Student: The target is a DUF4145 domain-containing protein from Streptomyces, possibly just one domain of it: MTGTTLEVHVRALCVKHSVDIALPNGSPKKADTMNADLKKAGVYDGLRQKQITAWMDLRNKAAHGDYAEYDKAQVRLFIDGVRDFMVKYPA

The starting minibinder is: SSRPEQIKNEVEQKLQDIADEAKQKFSGEAAKAIQIFADVALEAVEELYQDVEKSDLSEEEKEKLLAMAPEFLVNLFEEFIEAIEAGS

Predicted complex (target, then binder):
Amino acid sequence: MTGTTLEVHVRALCVKHSVDIALPNGSPKKADTMNADLKKAGVYDGLRQKQITAWMDLRNKAAHGDYAEYDKAQVRLFIDGVRDFMVKYPA
Amino acid sequence: SSRPEQIKNEVEQKLQDIADEAKQKFSGEAAKAIQIFADVALEAVEELYQDVEKSDLSEEEKEKLLAMAPEFLVNLFEEFIEAIEAGS
């Protein structure tokens, strides 16, 4: 699944800040690579990079049948955090 | 009811419909996780509505915010369900 809301926003930030969204061979960059490149370019700091990684990992846990961390508090932190990120870093 | 409230109700109904449909496909821990996500998303829509209604925004601005911001929640919920489907 490559077209998630979070990944789409991260890709749009890359375009806005002139960070490449494709590898040298023409393949699209993965979301974690774009996230790291945005931090490297100074678009946001390492704390923000780590938050975005954690949000992507939460989705990956569901894709592997791991629901142990899905409680109201964690889901709310995820929803609020993604919204705040998108508001503060508009594409 | 007001137009902002109508928009809120439509989004809430959509979230509940998505949850109900998904829970027909899944049981156990997956169904519990689906309901938790739905409950939190519904709470977030209600909170947004209350915040917007208490604001100094015009009716037009309130309608735009309530039409745009909850779509984000629907998208996240659908993505979560797709992730569960991929792991099943």
């Amino acid at each position: 699944m490559t077209g998630t809301t979070l990944e789409v926003h991260v890709r749009a930030l890359c375009v806005k800040h002139s960070v490449d969204i494709a590898l040298p061979n023409g393949s699209p960059k993965k979301a974690d690579t774009m996230n790291a490149d945005l931090k490297k370019a100074g678009v946001y700091d390492g704390l923000r990079q780590k938050q975005i990684t954690a949000w992507m990992d939460l989705r990956n846990k569901a894709a592997h049948g791991d629901y142990a961390e899905y409680d109201k508090a964690q889901v709310r932190l995820f929803i609020d955090g993604v919204r705040d990120f998108m508001v503060k870093y508009p594409a | 009811s007001s137009r902002p409230e109508q928009i809120k109700n439509e989004v809430e109904q959509k979230l509940q419909d998505i949850a109900d449909e998904a829970k027909q496909k899944f049981s156990g821990e997956a169904a519990k996780a689906i309901q938790i996500f739905a409950d939190v998303a519904l709470e977030a829509v209600e909170e947004l509505y209350q915040d917007v209604e208490k604001s100094d925004l015009s009716e037009e601005e309130k309608e735009k915010l309530l039409a745009m911001a909850p779509e984000f929640l629907v998208n996240l919920f659908e993505e979560f369900i797709e992730a569960i489907e991929a792991g099943s």

Where do they meet?

Tutor: The binder's second and third helices cover a mostly helical site. Target V75, F78, I79, V82 and M86 form a hydrophobic patch, bordered by positively charged K72, R76 and R83 and by loops carrying T4 and Y67. All structures and effects described here are computed predictions, and real binding may differ.

Student: Binder A44, in the second helix, only grazes target R76. What does A44E do?

Tutor: It is predicted to be beneficial and becomes the running best. The glutamate lies against target R76 and forms salt bridges with R76 and R83, which likely outweigh repulsion from nearby target D80.

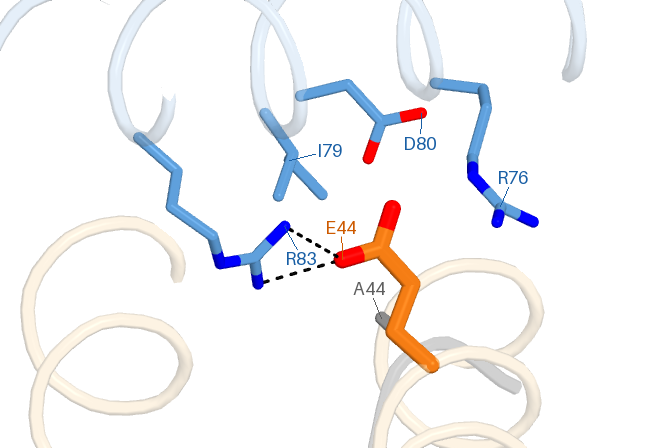
A44E (old side chain gray, new orange) beside target R76, I79, D80 and R83 (blue). These views use one predicted model apiece and draw its polar contacts as dashes; the text counts only contacts that most of the models share.

Student: Binder I84, in the third helix, rests against target Y67. How does I84Q fare?

Tutor: Predicted affinity is much lower, so the running best stands. Glutamine keeps the contact and adds a hydrogen bond to Y67, but that apparently cannot replace a branched hydrophobic group against the ring.

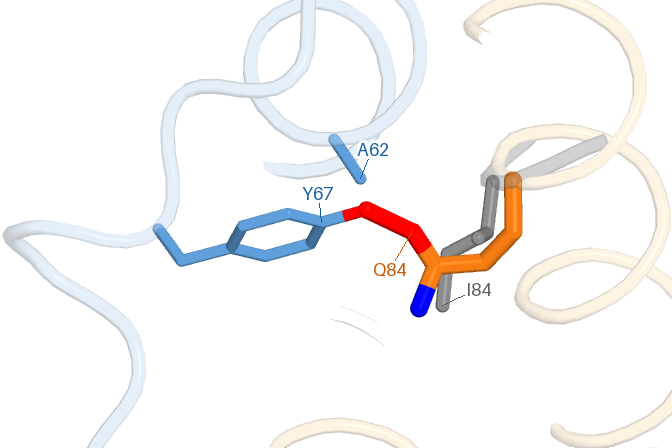
I84Q with target A62 and Y67.

Student: Binder A30 and A33 also touch target Y67. What about A30Q with A33L?

Tutor: The pair is predicted to be deleterious and is dropped. Q30 hydrogen-bonds to Y67, and L33 reaches target Y70 too. Binder F80 trades target A62 for L58, while binder I36 loses target D71. The added bulk may shift the fit, though neither mutation can be blamed individually.

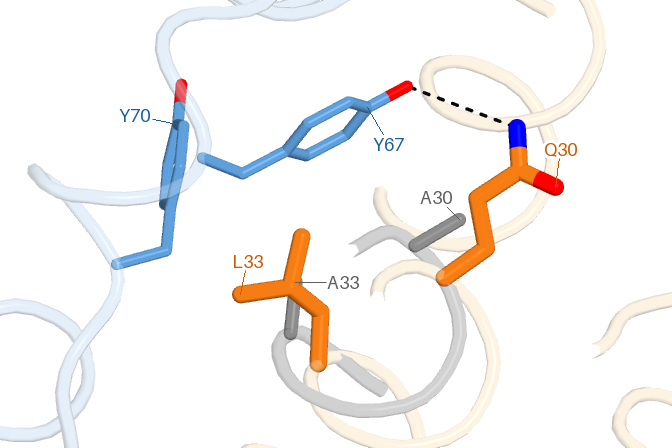
A30Q and A33L with target Y67 and Y70.

Student: Binder F37 sits on target V75, F78 and I79, while binder D39 has no stable contact. What happens with F37M and D39R?

Tutor: This variant has much lower predicted affinity and is discarded. M37 retains only V75, and R39 finds no lasting partner. Binder E44 picks up target I79, but binder L76 loses it. Poorer hydrophobic packing without the ring is plausible, although the charge reversal could contribute.

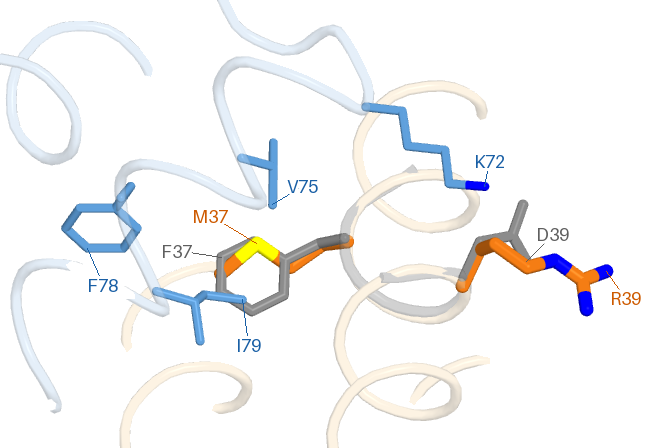
F37M and D39R with target K72, V75, F78 and I79.

Student: Binder A69, in the third helix, makes no consistent contact. And A69E?

Tutor: It is predicted to be neutral and is not kept. E69 forms a salt bridge with target R83, perhaps adding little because binder E44 already pairs with that arginine.

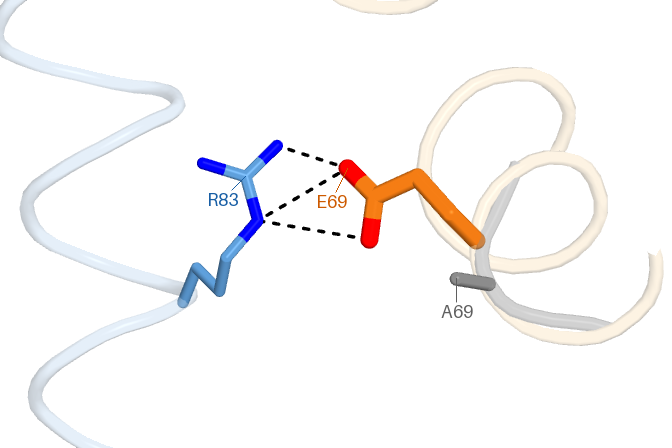
A69E with target R83.

Student: Binder F72 contacts target T5, V82, R83 and M86, and binder F37 covers V75, F78 and I79. What comes of F37A with F72V?

Tutor: Together they are predicted to be strongly deleterious, and both are left behind. The binder has no reliable placement, so new contacts cannot be described. Shrinking both aromatic residues probably removes too much hydrophobic surface.

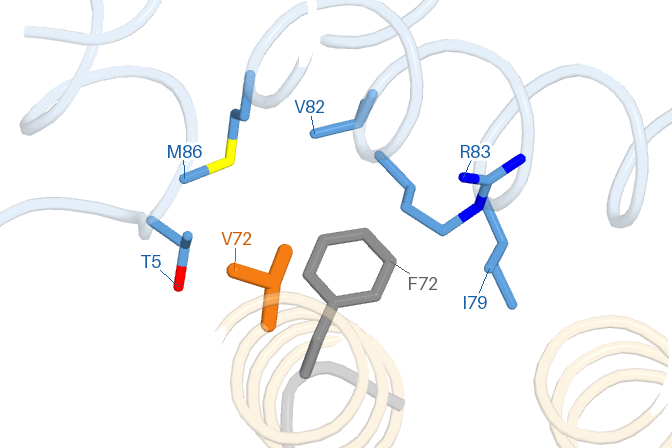
F72V with target T5, I79, V82, R83 and M86.

Student: Binder I36 lies against target D71 and K72. What does I36Y give?

Tutor: Lower predicted affinity, so isoleucine stays. Tyrosine adds target Y70, binder D39 now touches target K72, and binder E43 gains a salt bridge with target R76. These gains don't explain the decline, though the ring may be too bulky here.

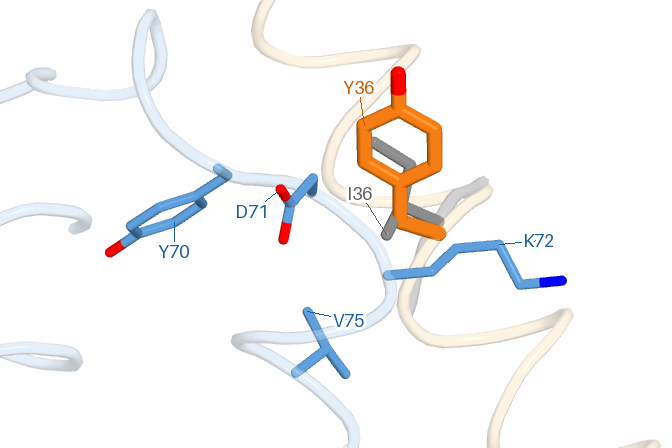
I36Y with target Y70, D71, K72 and V75.

Student: Binder D39 has no regular partner on the target. How about D39N?

Tutor: Predicted affinity is essentially unchanged, and the running best remains the A44E design. Asparagine makes no stable contact either, suggesting this negative charge is dispensable.

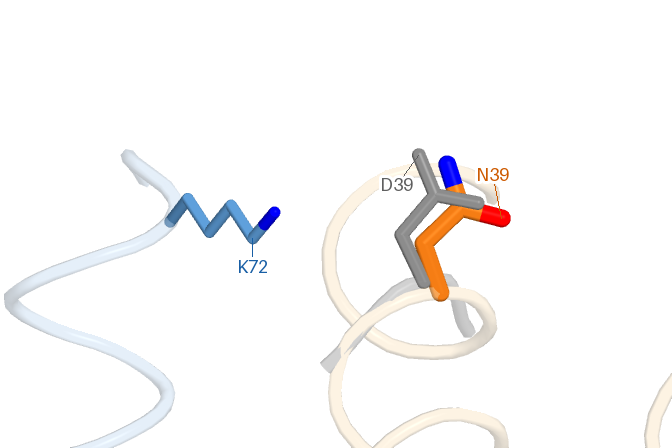
D39N with target K72.

Student: Binder V40 touches target K72, V75, R76 and I79, and binder A83 touches target R59, A62 and A63. What about V40D with A83M?

Tutor: The combination is predicted to be highly deleterious and is rejected. Its position on the target is uncertain. Aspartate may bury a charge against hydrophobic residues, and methionine may crowd a close fit, but their effects cannot be separated.

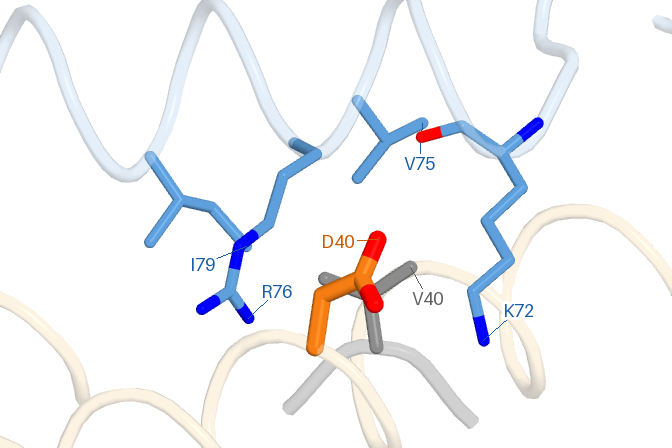
V40D with target K72, V75, R76 and I79.

Student: Binder A86, near the end of the third helix, just brushes target A63. What is expected of A86P?

Tutor: Predicted affinity falls sharply, so alanine is retained. P86 has no persistent target contact. Losing such a light touch hardly explains the drop; more likely proline, which lacks a backbone NH, distorts the helix end.

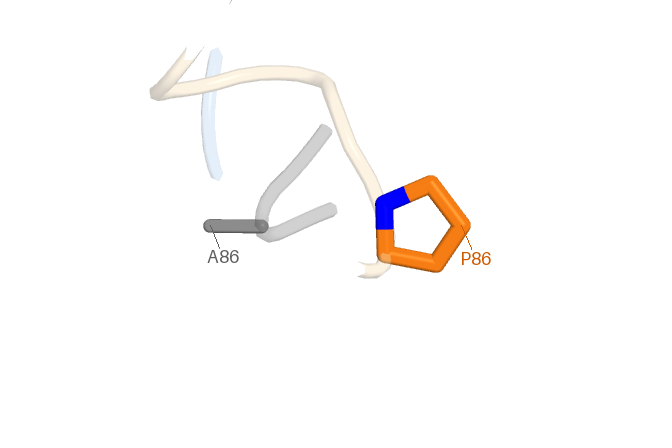
A86P, with the old binder laid onto the new pose and no target residue close enough to draw.

Student: Binder A30 meets target Y67, and binder F72 meets target T5, V82, R83 and M86. How do A30P and F72L do together?

Tutor: They are predicted to be neutral, leaving the running best as it is. P30 still touches Y67, perhaps tolerated because it lies near the start of its helix. L72 keeps R83 and M86, while binder L73 gains target I79 and binder L76 gains V82, possibly compensating for the missing ring.

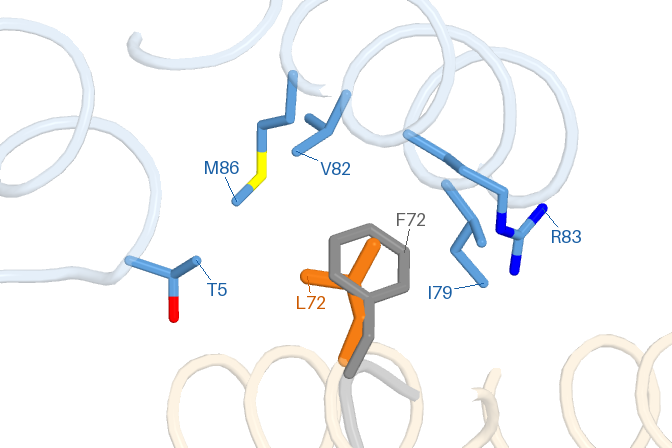
F72L with target T5, I79, V82, R83 and M86.

Student: Binder I36 contacts target D71 and K72, and binder L76 nestles against target T5, F78 and I79. What follows from I36Y with L76K?

Tutor: Far lower predicted affinity, and neither is kept. No dependable binding arrangement emerges. I36Y alone costs less, which implicates L76K, probably because it puts a charge into the hydrophobic patch.

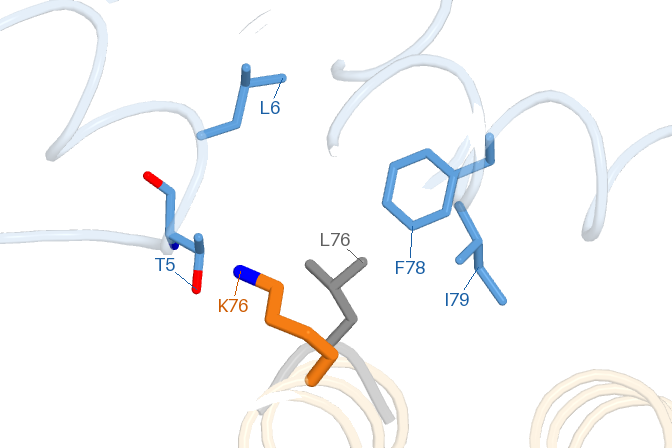
L76K with target T5, L6, F78 and I79, the variant laid onto the earlier design's pose.

Student: Binder E79 touches target T4 and T5, hydrogen-bonding to T5's side chain and backbone. Binder I84 leans on target Y67. What about E79D with I84V?

Tutor: Predicted affinity is higher, and both join A44E in the running best. D79 preserves those contacts and hydrogen bonds, and V84 still meets Y67. Shorter side chains of the same chemistry may fit more snugly, but the contacts don't show why the pair helps or which mutation matters.

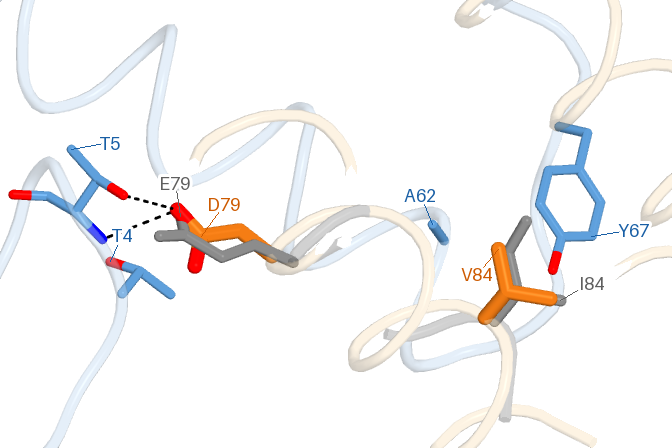
E79D and I84V with target T4, T5, A62 and Y67.

Student: Binder I36 still adjoins target D71 and K72, and binder F72 now touches target V82, R83 and M86. What do I36T and F72L do?

Tutor: This variant is predicted to be beneficial and takes over as the running best. T36 keeps both partners, and L72 keeps R83 and M86. Binder L73 gains target I79 as binder V40 loses it. A small polar threonine may suit its charged neighbors, but neither mutation appears alone, so the credit stays with the pair.

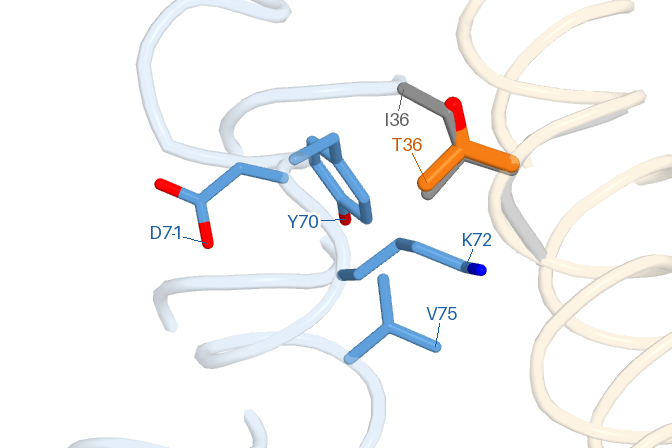
I36T with target Y70, D71, K72 and V75.

Student: In this design, binder A83 sits against target R59. How does A83L compare?

Tutor: Predicted affinity is lower, so the mutation is set aside. Leucine touches target A62 and A63 as well as R59, yet may hold the helix away from the surface. Crowding would also fit the earlier variant containing A83M.

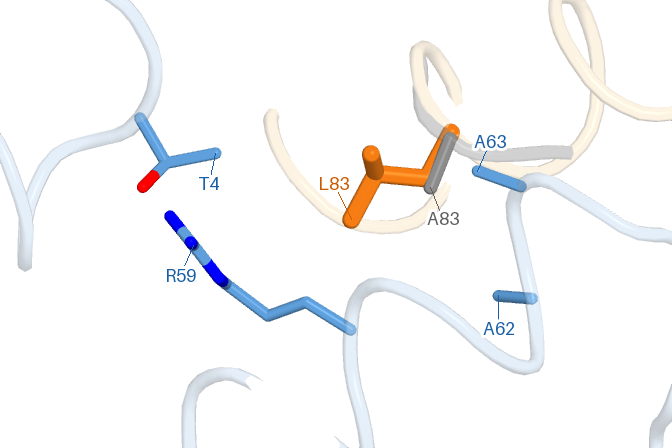
A83L with target T4, R59, A62 and A63.

Student: Binder P4, in the first helix, has no steady partner, and binder L73 contacts target I79. What happens with P4L and L73P?

Tutor: The predicted effect is neutral, and neither is adopted. L4 stays out of the interface, and P73 only skims target R83. Binder F37 gains target Y70, binder E44 gains I79, and binder L72 gains V82. That repacking may offset the loss, though it doesn't explain why the helix tolerates proline.

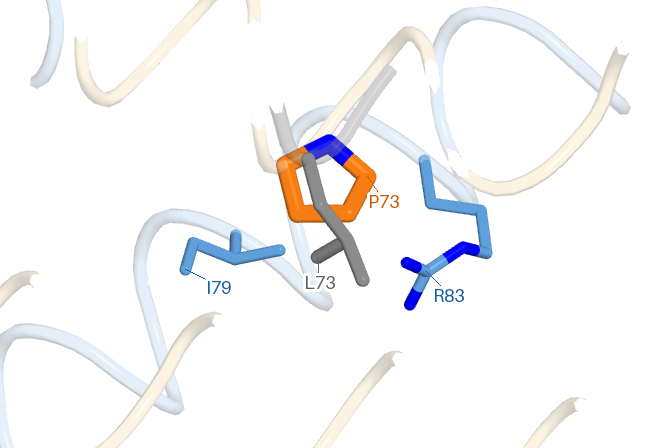
L73P with target I79 and R83.

Student: Which design is best overall?

Tutor: The one carrying I36T, A44E, F72L, E79D and I84V, with a confidently modelled interface and much higher predicted affinity than the start: SSRPEQIKNEVEQKLQDIADEAKQKFSGEAAKAIQTFADVALEEVEELYQDVEKSDLSEEEKEKLLAMAPELLVNLFEDFIEAVEAGS

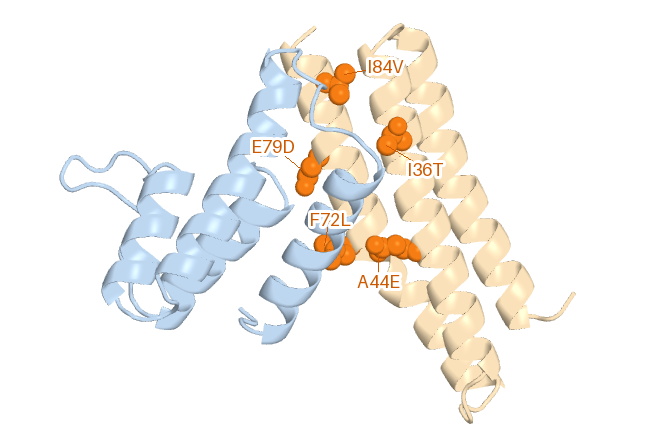
The final complex, target in pale blue and binder in pale orange, with side chains that differ from the start as orange spheres.

Student: So what does this target want from a binder?

Tutor: The predictions favor a hydrophobic center, with binder F37, V40 and L76 covering target V75, F78 and I79, and leucine sufficing at binder 72 against target M86. Binder F80 meets target A62 and Y70 throughout the retained designs, though it is never mutated.

Around that center, they favor acidic residues. Binder E43, E44 and E47 pair with target K72, R76 and R83, with direct evidence for E44, and binder D79 hydrogen-bonds to target T5. Compact residues suit the remaining positions: threonine at binder 36, alanine at 30, 33 and 83, and hydrophobic valine at 84 against target Y67.

The predictions argue against charges in the hydrophobic center, shrinking binder 37 and 72 together, bulk at 36 or 83, glutamine at 84 and proline at 86. An extra contact or hydrogen bond is no guarantee of higher predicted affinity.